# Antibody Fv edits at a mixed polar and nonpolar site on a MarR regulator

The site on this Lactobacillaceae MarR family transcriptional regulator posed a problem of mixed chemistry. Acidic side chains, lysines and glutamines lay among small nonpolar patches, across helices, strands and loops. A binder had to cover those patches while offering partners to the polar groups it took out of water.

Target sequence: MSTTNTCSKLFKAVLTDRLKDVGVTYNTWISLYFINSHDIISQNNLAKLVGITGPSMVKIVQRLDDEGLIYQQQDSKDHRKKLISLTEDGIKKYNEILSIVIEYQKTMTKGLSQKELDIVANVFDKMIRNAKKALS

Starting antibody Fv: VH: EVQLVQSGAEVKKPGESLKISCKGSGYDSTYSRIGWVRQMPGKGLEWMGDILFYNSFVYYSEKFKVQVTISADKSISTAYLQWSSLKASDTAMYYCARLHLGRRRYYDYWGQGTLVTVSS VL: DIVMTQTPLSLSVTPGQPASISCRSSQSLLTSNGRNLLHWYLQKPGQSPQLLIYEASNRYEGVPDRFSGSGSGTDFTLKISRVEAEDVGVYYCMQSSFLPPTFGQGTKVEIK

Predicted complex (target, then binder):
């Protein structure tokens, strides 16, 4: 258990350091990732997926908008819903950062076989399911 | 120079299928969005849907989502609008248009239009 | 969907005189970052639409300065200070503050 916590903290620290080289915070990267994978996502759902507060997400969204990386529109059926999607520049930025993230992932998994990675993935999937059951 | 070139006019009978095209040039279409707009004879403009070339995601108008299919082939920078079974009420001019590349959600370049006539 | 209402639907203008077209939305188009995503297009006879004004008041590149846009929230106006023969056609407003985007019904401008 202490090894898992140490691994998680160190992995986040390394990625955060690599993202500094392109002027991107960890939460900004995770935000871009979820916007890209959902195409259109509400600001509230984005905050939930990233795991941050609503006010913190407002700041990220404002910065992304100021940089021309996202659209913001309202849902005509629910005017309280603020909908977010990537602009062309946003998709380009996402893919630039993605290349850095891919290199980071190669570094973190150096010396591991695909068989070992599959075993680790399966182990973590099971432990996550057990943790979710324990919290319900 | 940015251009959107649409396929030529079509004369069809009810029940026939049709696929019209919109080819972009003069810009990198990889991360662009193309919208389709209908104009019935003597009528205004109606938004039909947008497609993102990168992942082929389509956001449809509720009115049109069961009536047409929007698709793209990003290798040739071409978007498509297609019907599996045309009706006389599909007679209209159809435009494609490029959504602004930044955060300003307006269409900055338009194709020349494709006139579709459906009559027995 | 957001209804865009244009007035008048038809306008007959003596050359050299001003013209004014109104566009009203069923909901405020003002976004949380202070932008009105309301745009104006001209469709000349036999042509595809062309962008004139974006975000209520900004002239698109190459658009003559006799065209101006104003308004915020629900009420928007397109003005032509001196109408010329080449300005004949149908003018549309379009909103993109909401999904789905919607157009006004159009205003036909003719020369007397």
């Amino acid at each position: 258990m202490s090894t898992t916590n140490t691994c998680s903290k160190l992995f986040k620290a390394v990625l955060t350091d690599r993202l500094k080289d392109v002027g991107v915070t960890y939460n900004t990267w995770i935000s871009l990732y979820f916007i890209n994978s959902h195409d259109i996502i509400s600001q509230n759902n984005l905050a939930k997926l990233v795991g941050i507060t609503g006010p913190s997400m407002v700041k990220i969204v404002q910065r992304l908008d100021d940089e021309g990386l996202i659209y913001q529109q309202q849902d005509s059926k629910d005017h309280r819903k603020k909908l977010i999607s990537l602009t062309e520049d946003g998709i380009k930025k996402y893919n630039e950062i993605l290349s850095i993230v891919i290199e980071y992932q190669k570094t973190m998994t150096k010396g591991l076989s695909q068989k070992e990675l599959d075993i680790v993935a399966n182990v973590f999937d099971k432990m996550i399911r057990n943790a979710k059951k324990a919290l319900s | 120079e940015v251009q959107l070139v649409q396929s030529g006019a079509e004369v069809k009978k009810p029940g026939e299928s049709l696929k019209i095209s919109c080819k972009g040039s003069g810009y990198d279409s990889t991360y662009s969005r193309i919208g389709w707009v209908r104009q019935m004879p003597g009528k205004g403009l109606e938004w039909m849907g947008d497609i993102l070339f990168y992942n082929s995601f389509v956001y449809y108008s509720e009115k049109f989502k069961v009536q047409v299919t929007i698709s793209a082939d990003k290798s040739i920078s071409t978007a498509y609008l297609q019907w599996s079974s045309l009706k006389a009420s599909d007679t209209a001019m159809y435009y494609c248009a490029r959504l602004h590349l930044g955060r300003r959600r307006y269409y900055d370049y338009w194709g020349q239009g494709t006139l579709v006539t459906v009559s027995s | 969907d957001i209804v865009m209402t244009q007035t008048p639907l038809s306008l007959s203008v003596t050359p050299g005189q001003p013209a004014s077209i109104s566009c009203r939305s069923s909901q405020s188009l003002l976004t949380s970052n202070g932008r009105n995503l309301l745009h104006w297009y001209l469709q000349k006879p036999g042509q595809s639409p062309q962008l004139l004004i974006y975000e209520a008041s900004n002239r698109y590149e190459g658009v003559p300065d006799r065209f101006s846009g104003s308004g915020s929230g629900t009420d928007f106006t397109l003005k032509i200070s001196r109408v010329e023969a080449e300005d004949v056609g149908v003018y549309y407003c379009m909103q993109s503050s909401f999904l789905p985007p919607t157009f006004g019904q159009g205003t036909k401008v003719e020369i007397k």

All structures and outcomes were computed predictions, and none was tested by experiment. Numbering runs sequentially along each chain, with no antibody scheme applied. Each design was made from, and compared with, the best one so far, called the reference.

## CDR-H2 and CDR-L1 against the helices

The first design carried heavy-chain L52H and light-chain R35G, and it was predicted to bind far less readily than the starting reference. Heavy-chain L52 had rested against target I91, while light-chain R35 had only grazed target D65. The variant could not be placed reliably. A polar histidine may have suited the isoleucine poorly, but the effects of the two edits could not be separated.

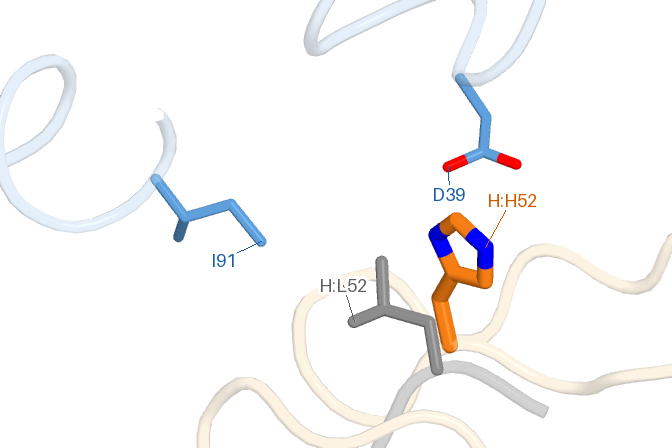
Heavy-chain L52H near target D39 and I91, with the old side chain gray, the new one orange and target residues blue. Only one of the repeated predictions is pictured each time, with dashes for its possible hydrogen bonds; the text counts only contacts that most of the models share.

## CDR-L3 along the strand and loop, with CDR-H1

In terms of predicted binding, heavy-chain S32K with light-chain F98N made the binder inferior to the reference. The serine had no lasting contact, whereas the phenylalanine had lain against target Q74, S76 and H79. No dependable structure emerged. Loss of the ring seemed the likelier cause, although the lysine could have contributed.

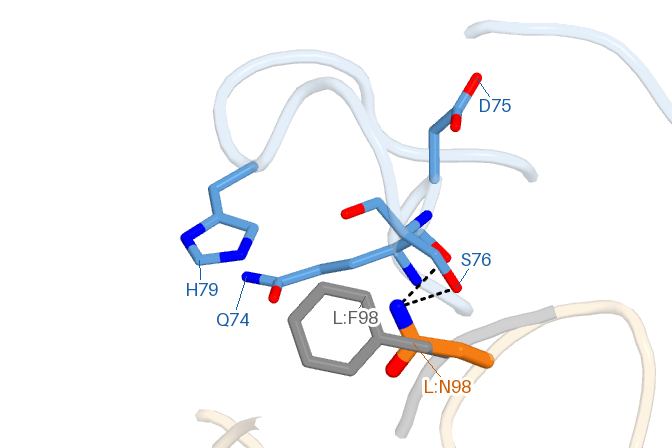
Light-chain F98N beside target Q74, D75, S76 and H79.

By the model's reckoning, the light-chain L99A variant was a much weaker binder than the reference. The leucine had fitted against target I40, Q73 and L83, while its backbone hydrogen-bonded to target Q74 and S76. With alanine, the binding geometry became uncertain. Alanine keeps the same backbone groups, which suggested that leucine's nonpolar bulk helped seat this stretch of the loop.

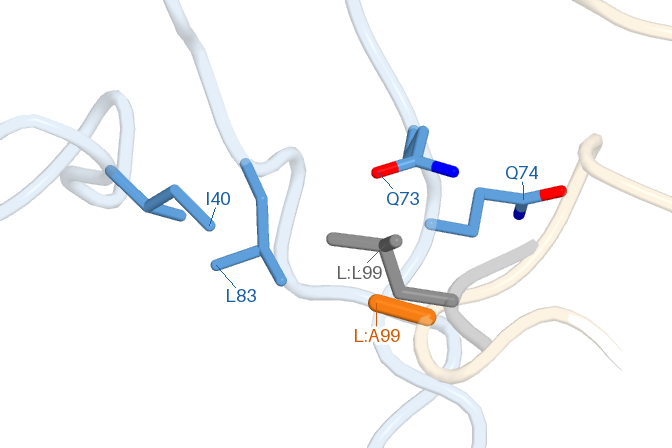
Light-chain L99A with target I40, Q73, Q74 and L83.

When it came to light-chain F98L with light-chain P100N, modelled binding got far worse. The edits removed the ring that had covered target Q74, S76 and H79, along with a proline that merely brushed S76. The new contacts could not be established. Proline restricts the backbone and may have shaped CDR-L3, but this design did not isolate its role.

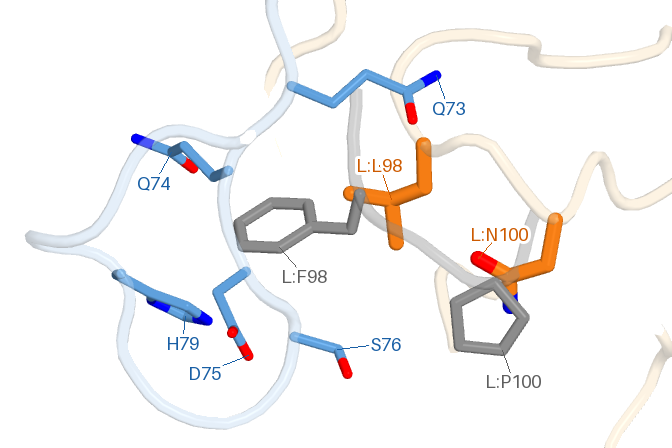
Light-chain F98L and P100N near target Q73, Q74, S76 and H79.

With light-chain F98I alone, predicted binding went down. No trustworthy arrangement replaced the phenylalanine's packing against target Q74, S76 and H79. Isoleucine is also hydrophobic, so the position probably benefited from the reach and flat face of an aromatic ring. The starting design remained the reference.

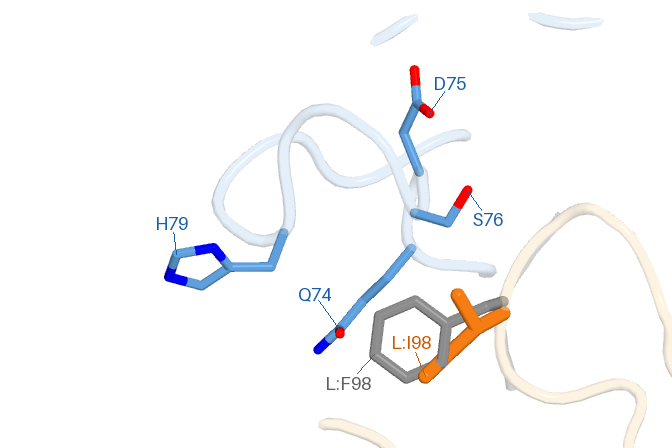
Light-chain F98I beside target Q74, D75, S76 and H79.

## CDR-H3 and CDR-H1 at the acidic helices

Given heavy-chain R103N, the binder was predicted to bind more readily, and this design became the reference. Arginine had formed a salt bridge with target D65 and a hydrogen bond to its backbone. Asparagine hydrogen-bonded to both the side chain and backbone of D65 and settled against target Y71.

Elsewhere on the heavy chain, R33 traded its salt bridge with target D39 for packing against Y71, N55 gained a hydrogen bond to D39, and F57 reached target I40. The shorter side chain may have allowed a fit that outweighed the lost charge pairs.

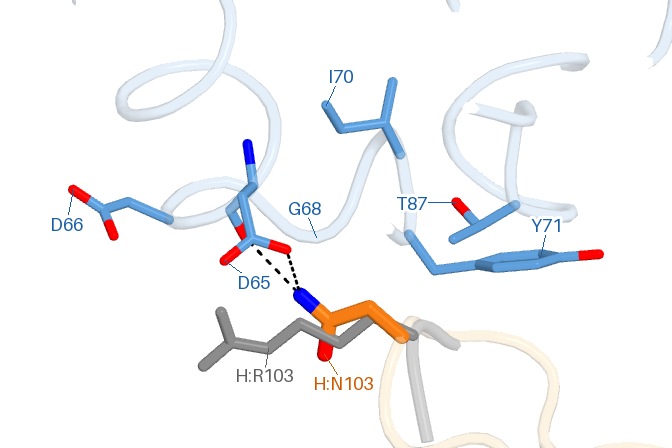
Heavy-chain R103N among target D65, G68, I70 and Y71.

For target binding, heavy-chain L101P was computed to be superior to the reference, and it was carried forward. Leucine had packed against target E88 and shared a backbone hydrogen bond with it. Proline kept both and added a backbone bond to target D89, while heavy-chain N103 came to rest on target G68. The ring plausibly steadied CDR-H3 in a shape suited to this surface.

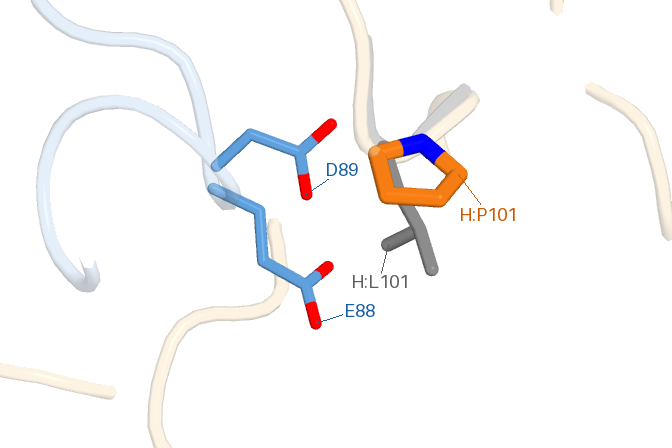
Heavy-chain L101P next to target E88 and D89.

The model rated the heavy-chain S32Y variant about as good a binder as the reference, and the edit was not kept. Serine had skimmed target E88, and tyrosine found no consistent partner. Heavy-chain R33 left target Y71 and L86 to pack and form a salt bridge with E88. Heavy-chain Y31 lost its E88 contact, and heavy-chain P101 gained packing against target D89. These shifts apparently cancelled out.

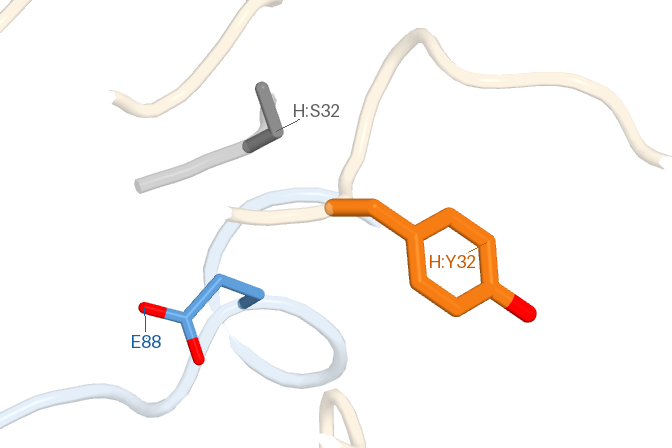
Heavy-chain S32Y near target E88.

As for heavy-chain R33V with heavy-chain G102N, predicted binding became much worse. Arginine had lain against target Y71 and hydrogen-bonded to the backbone of target L86. Glycine had lightly touched target G68, Y71, T87 and D89. The variant had no reliable placement. Valine could not supply arginine's hydrogen bond, and asparagine may have crowded a close approach, so either edit could have been responsible.

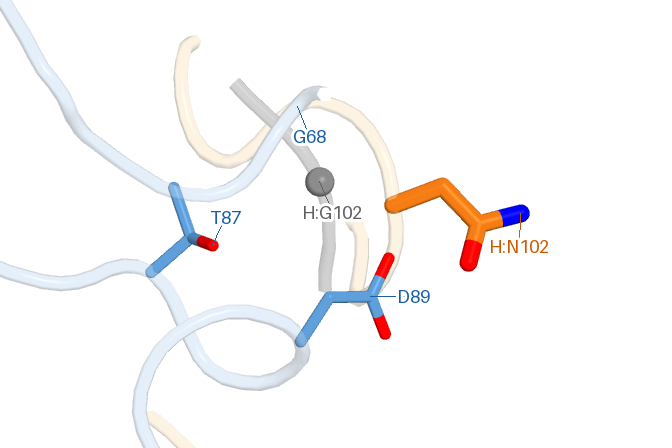
Heavy-chain G102N, overlaid on the earlier design's pose, with target G68, T87 and D89.

## The light-chain loops at the strands, with CDR-H1

Under light-chain S32Q, computed binding roughly stayed put, as did the reference. Serine had hydrogen-bonded to target K82. Glutamine retained that bond, packed against the lysine and also bonded to target Q72. The contacts did not explain why these additions brought no clear gain.

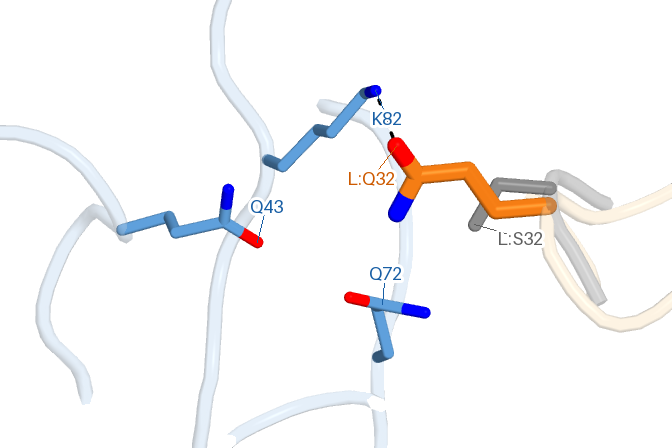
Light-chain S32Q with target Q43, Q72 and K82.

Carrying heavy-chain Y31R and light-chain L99H, the binder was expected to bind far less readily. Tyrosine had covered target E88, I91 and K92, and leucine had sat against target Q73 and L83. The resulting complex was too uncertain to interpret. Arginine may have been unwelcome near K92, and histidine on a nonpolar patch. The latter agreed with the L99A result, though neither edit was tried alone.

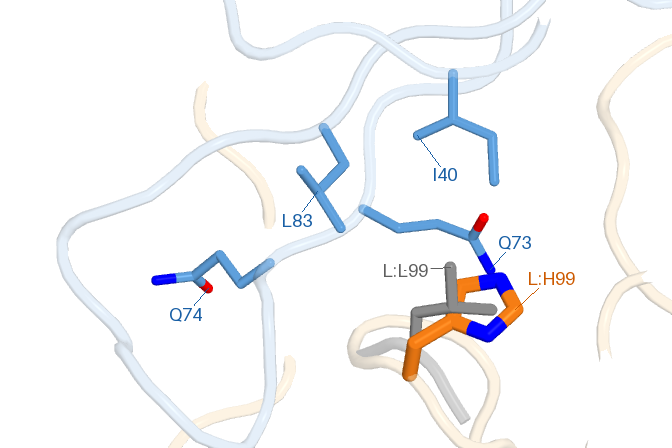
Light-chain L99H, overlaid on the earlier design's pose, with target I40, Q73, Q74 and L83.

## The D39 loop and the Q72–Q73 strand

In binding terms, heavy-chain F57R was predicted to be inferior to the reference. Both side chains packed against target D39, but arginine formed no salt bridge there. Heavy-chain R33 lost its bond to target L86 and swapped packing against target Y71 for a hydrogen bond. Heavy-chain L99 also left Y71, while heavy-chain N103 gained contacts with Y71 and the backbone of target I70. The aromatic ring may have supported a better overall fit.

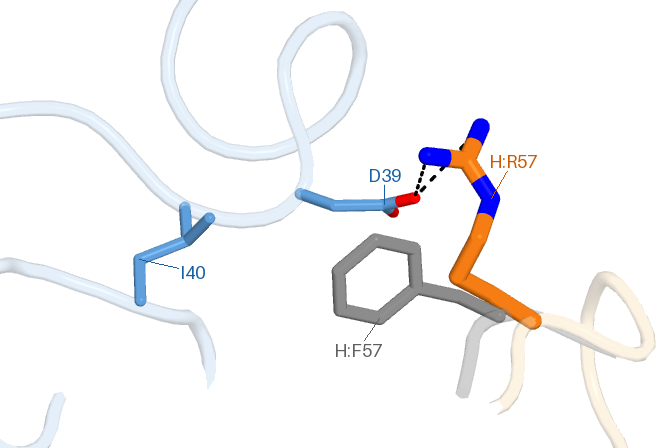
Heavy-chain F57R beside target D39 and I40.

The model judged the variant with heavy-chain R104S and light-chain T31Q a stronger binder, and it became the reference. Neither arginine nor serine at heavy-chain 104 held a steady contact. Threonine had also lacked one, but glutamine reached the backbone of target Q72 with a hydrogen bond. That bond may have helped, although removing the arginine could have mattered indirectly. The gain came despite heavy-chain P101 losing its backbone bonds to target E88 and D89.

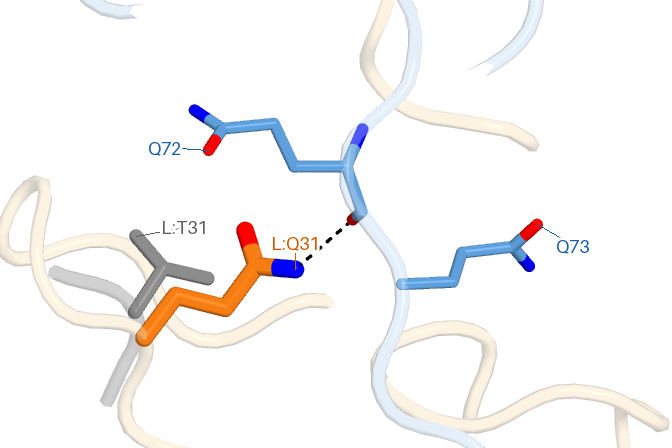
Light-chain T31Q near target Q72 and Q73.

When it came to heavy-chain N55E, modelled binding got worse. Asparagine had hydrogen-bonded to target D39, whereas glutamate put a negative charge close to that aspartate. Exchanging a hydrogen-bond donor for a repelling group was the likely cause.

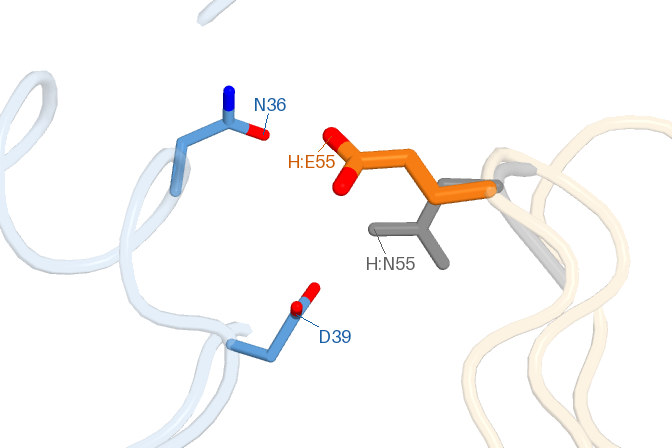
Heavy-chain N55E with target N36 and D39.

With light-chain S96V, predicted binding stayed about level, and the edit was not kept. The hydrogen bond to target Q73 came from the binder's backbone and survived, which probably explained the tolerance. Heavy-chain N103 gained a bond to the backbone of target I70, while light-chain L99 slipped off target L83.

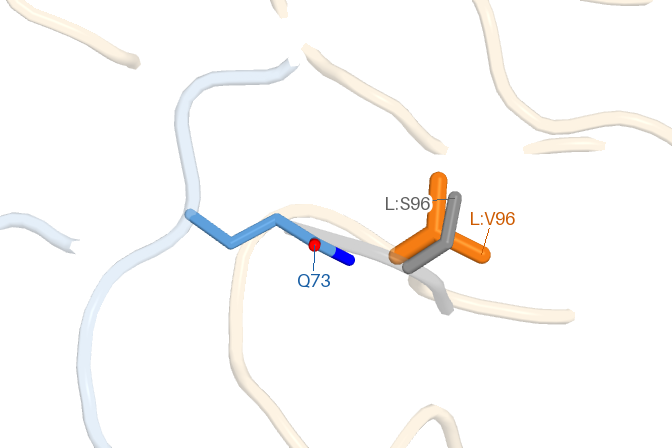
Light-chain S96V beside target Q73.

## The whole interface

The best design combined heavy-chain L101P, R103N and R104S with light-chain T31Q. It was predicted to bind far better than the start, with moderate confidence in the modelled interface.

Final sequence: VH: EVQLVQSGAEVKKPGESLKISCKGSGYDSTYSRIGWVRQMPGKGLEWMGDILFYNSFVYYSEKFKVQVTISADKSISTAYLQWSSLKASDTAMYYCARLHPGNSRYYDYWGQGTLVTVSS VL: DIVMTQTPLSLSVTPGQPASISCRSSQSLLQSNGRNLLHWYLQKPGQSPQLLIYEASNRYEGVPDRFSGSGSGTDFTLKISRVEAEDVGVYYCMQSSFLPPTFGQGTKVEIK

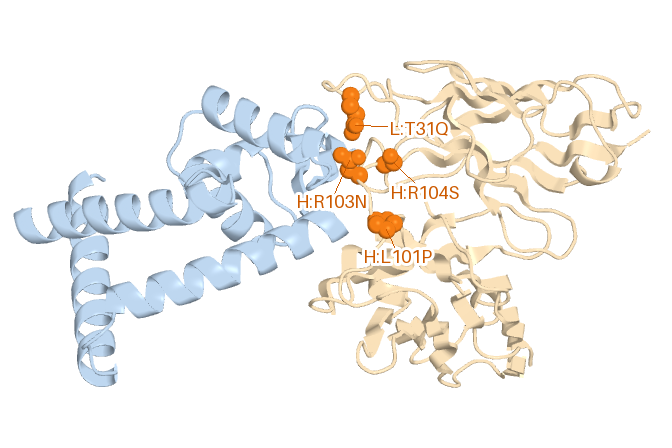
The final complex, with the target pale blue, the binder pale orange and side chains that differ from the start as orange spheres.

The predictions favored an aromatic ring at light-chain 98 and leucine's nonpolar bulk at light-chain 99, where CDR-L3 paired its backbone with target Q74 and S76. Heavy-chain Y31, L52 and Y54 covered target I91, although none was varied alone, and heavy-chain F57 and Y59 covered target I40.

Near the target's acids, the predictions preferred neutral partners: asparagine at heavy-chain 103 for D65, asparagine at heavy-chain 55 for D39, and proline at heavy-chain 101 beside E88. Light-chain Q31 and heavy-chain S104 were favored as a pair, as was retaining heavy-chain R33 and G102. The larger side chains tried at heavy-chain 32 and light-chain 32 and 96 offered no clear benefit.

The predictions argued against shrinking the CDR-L3 packing residues, placing a negative charge next to target D39, or giving up the ring of heavy-chain F57 for a positive charge simply because an acid lay nearby.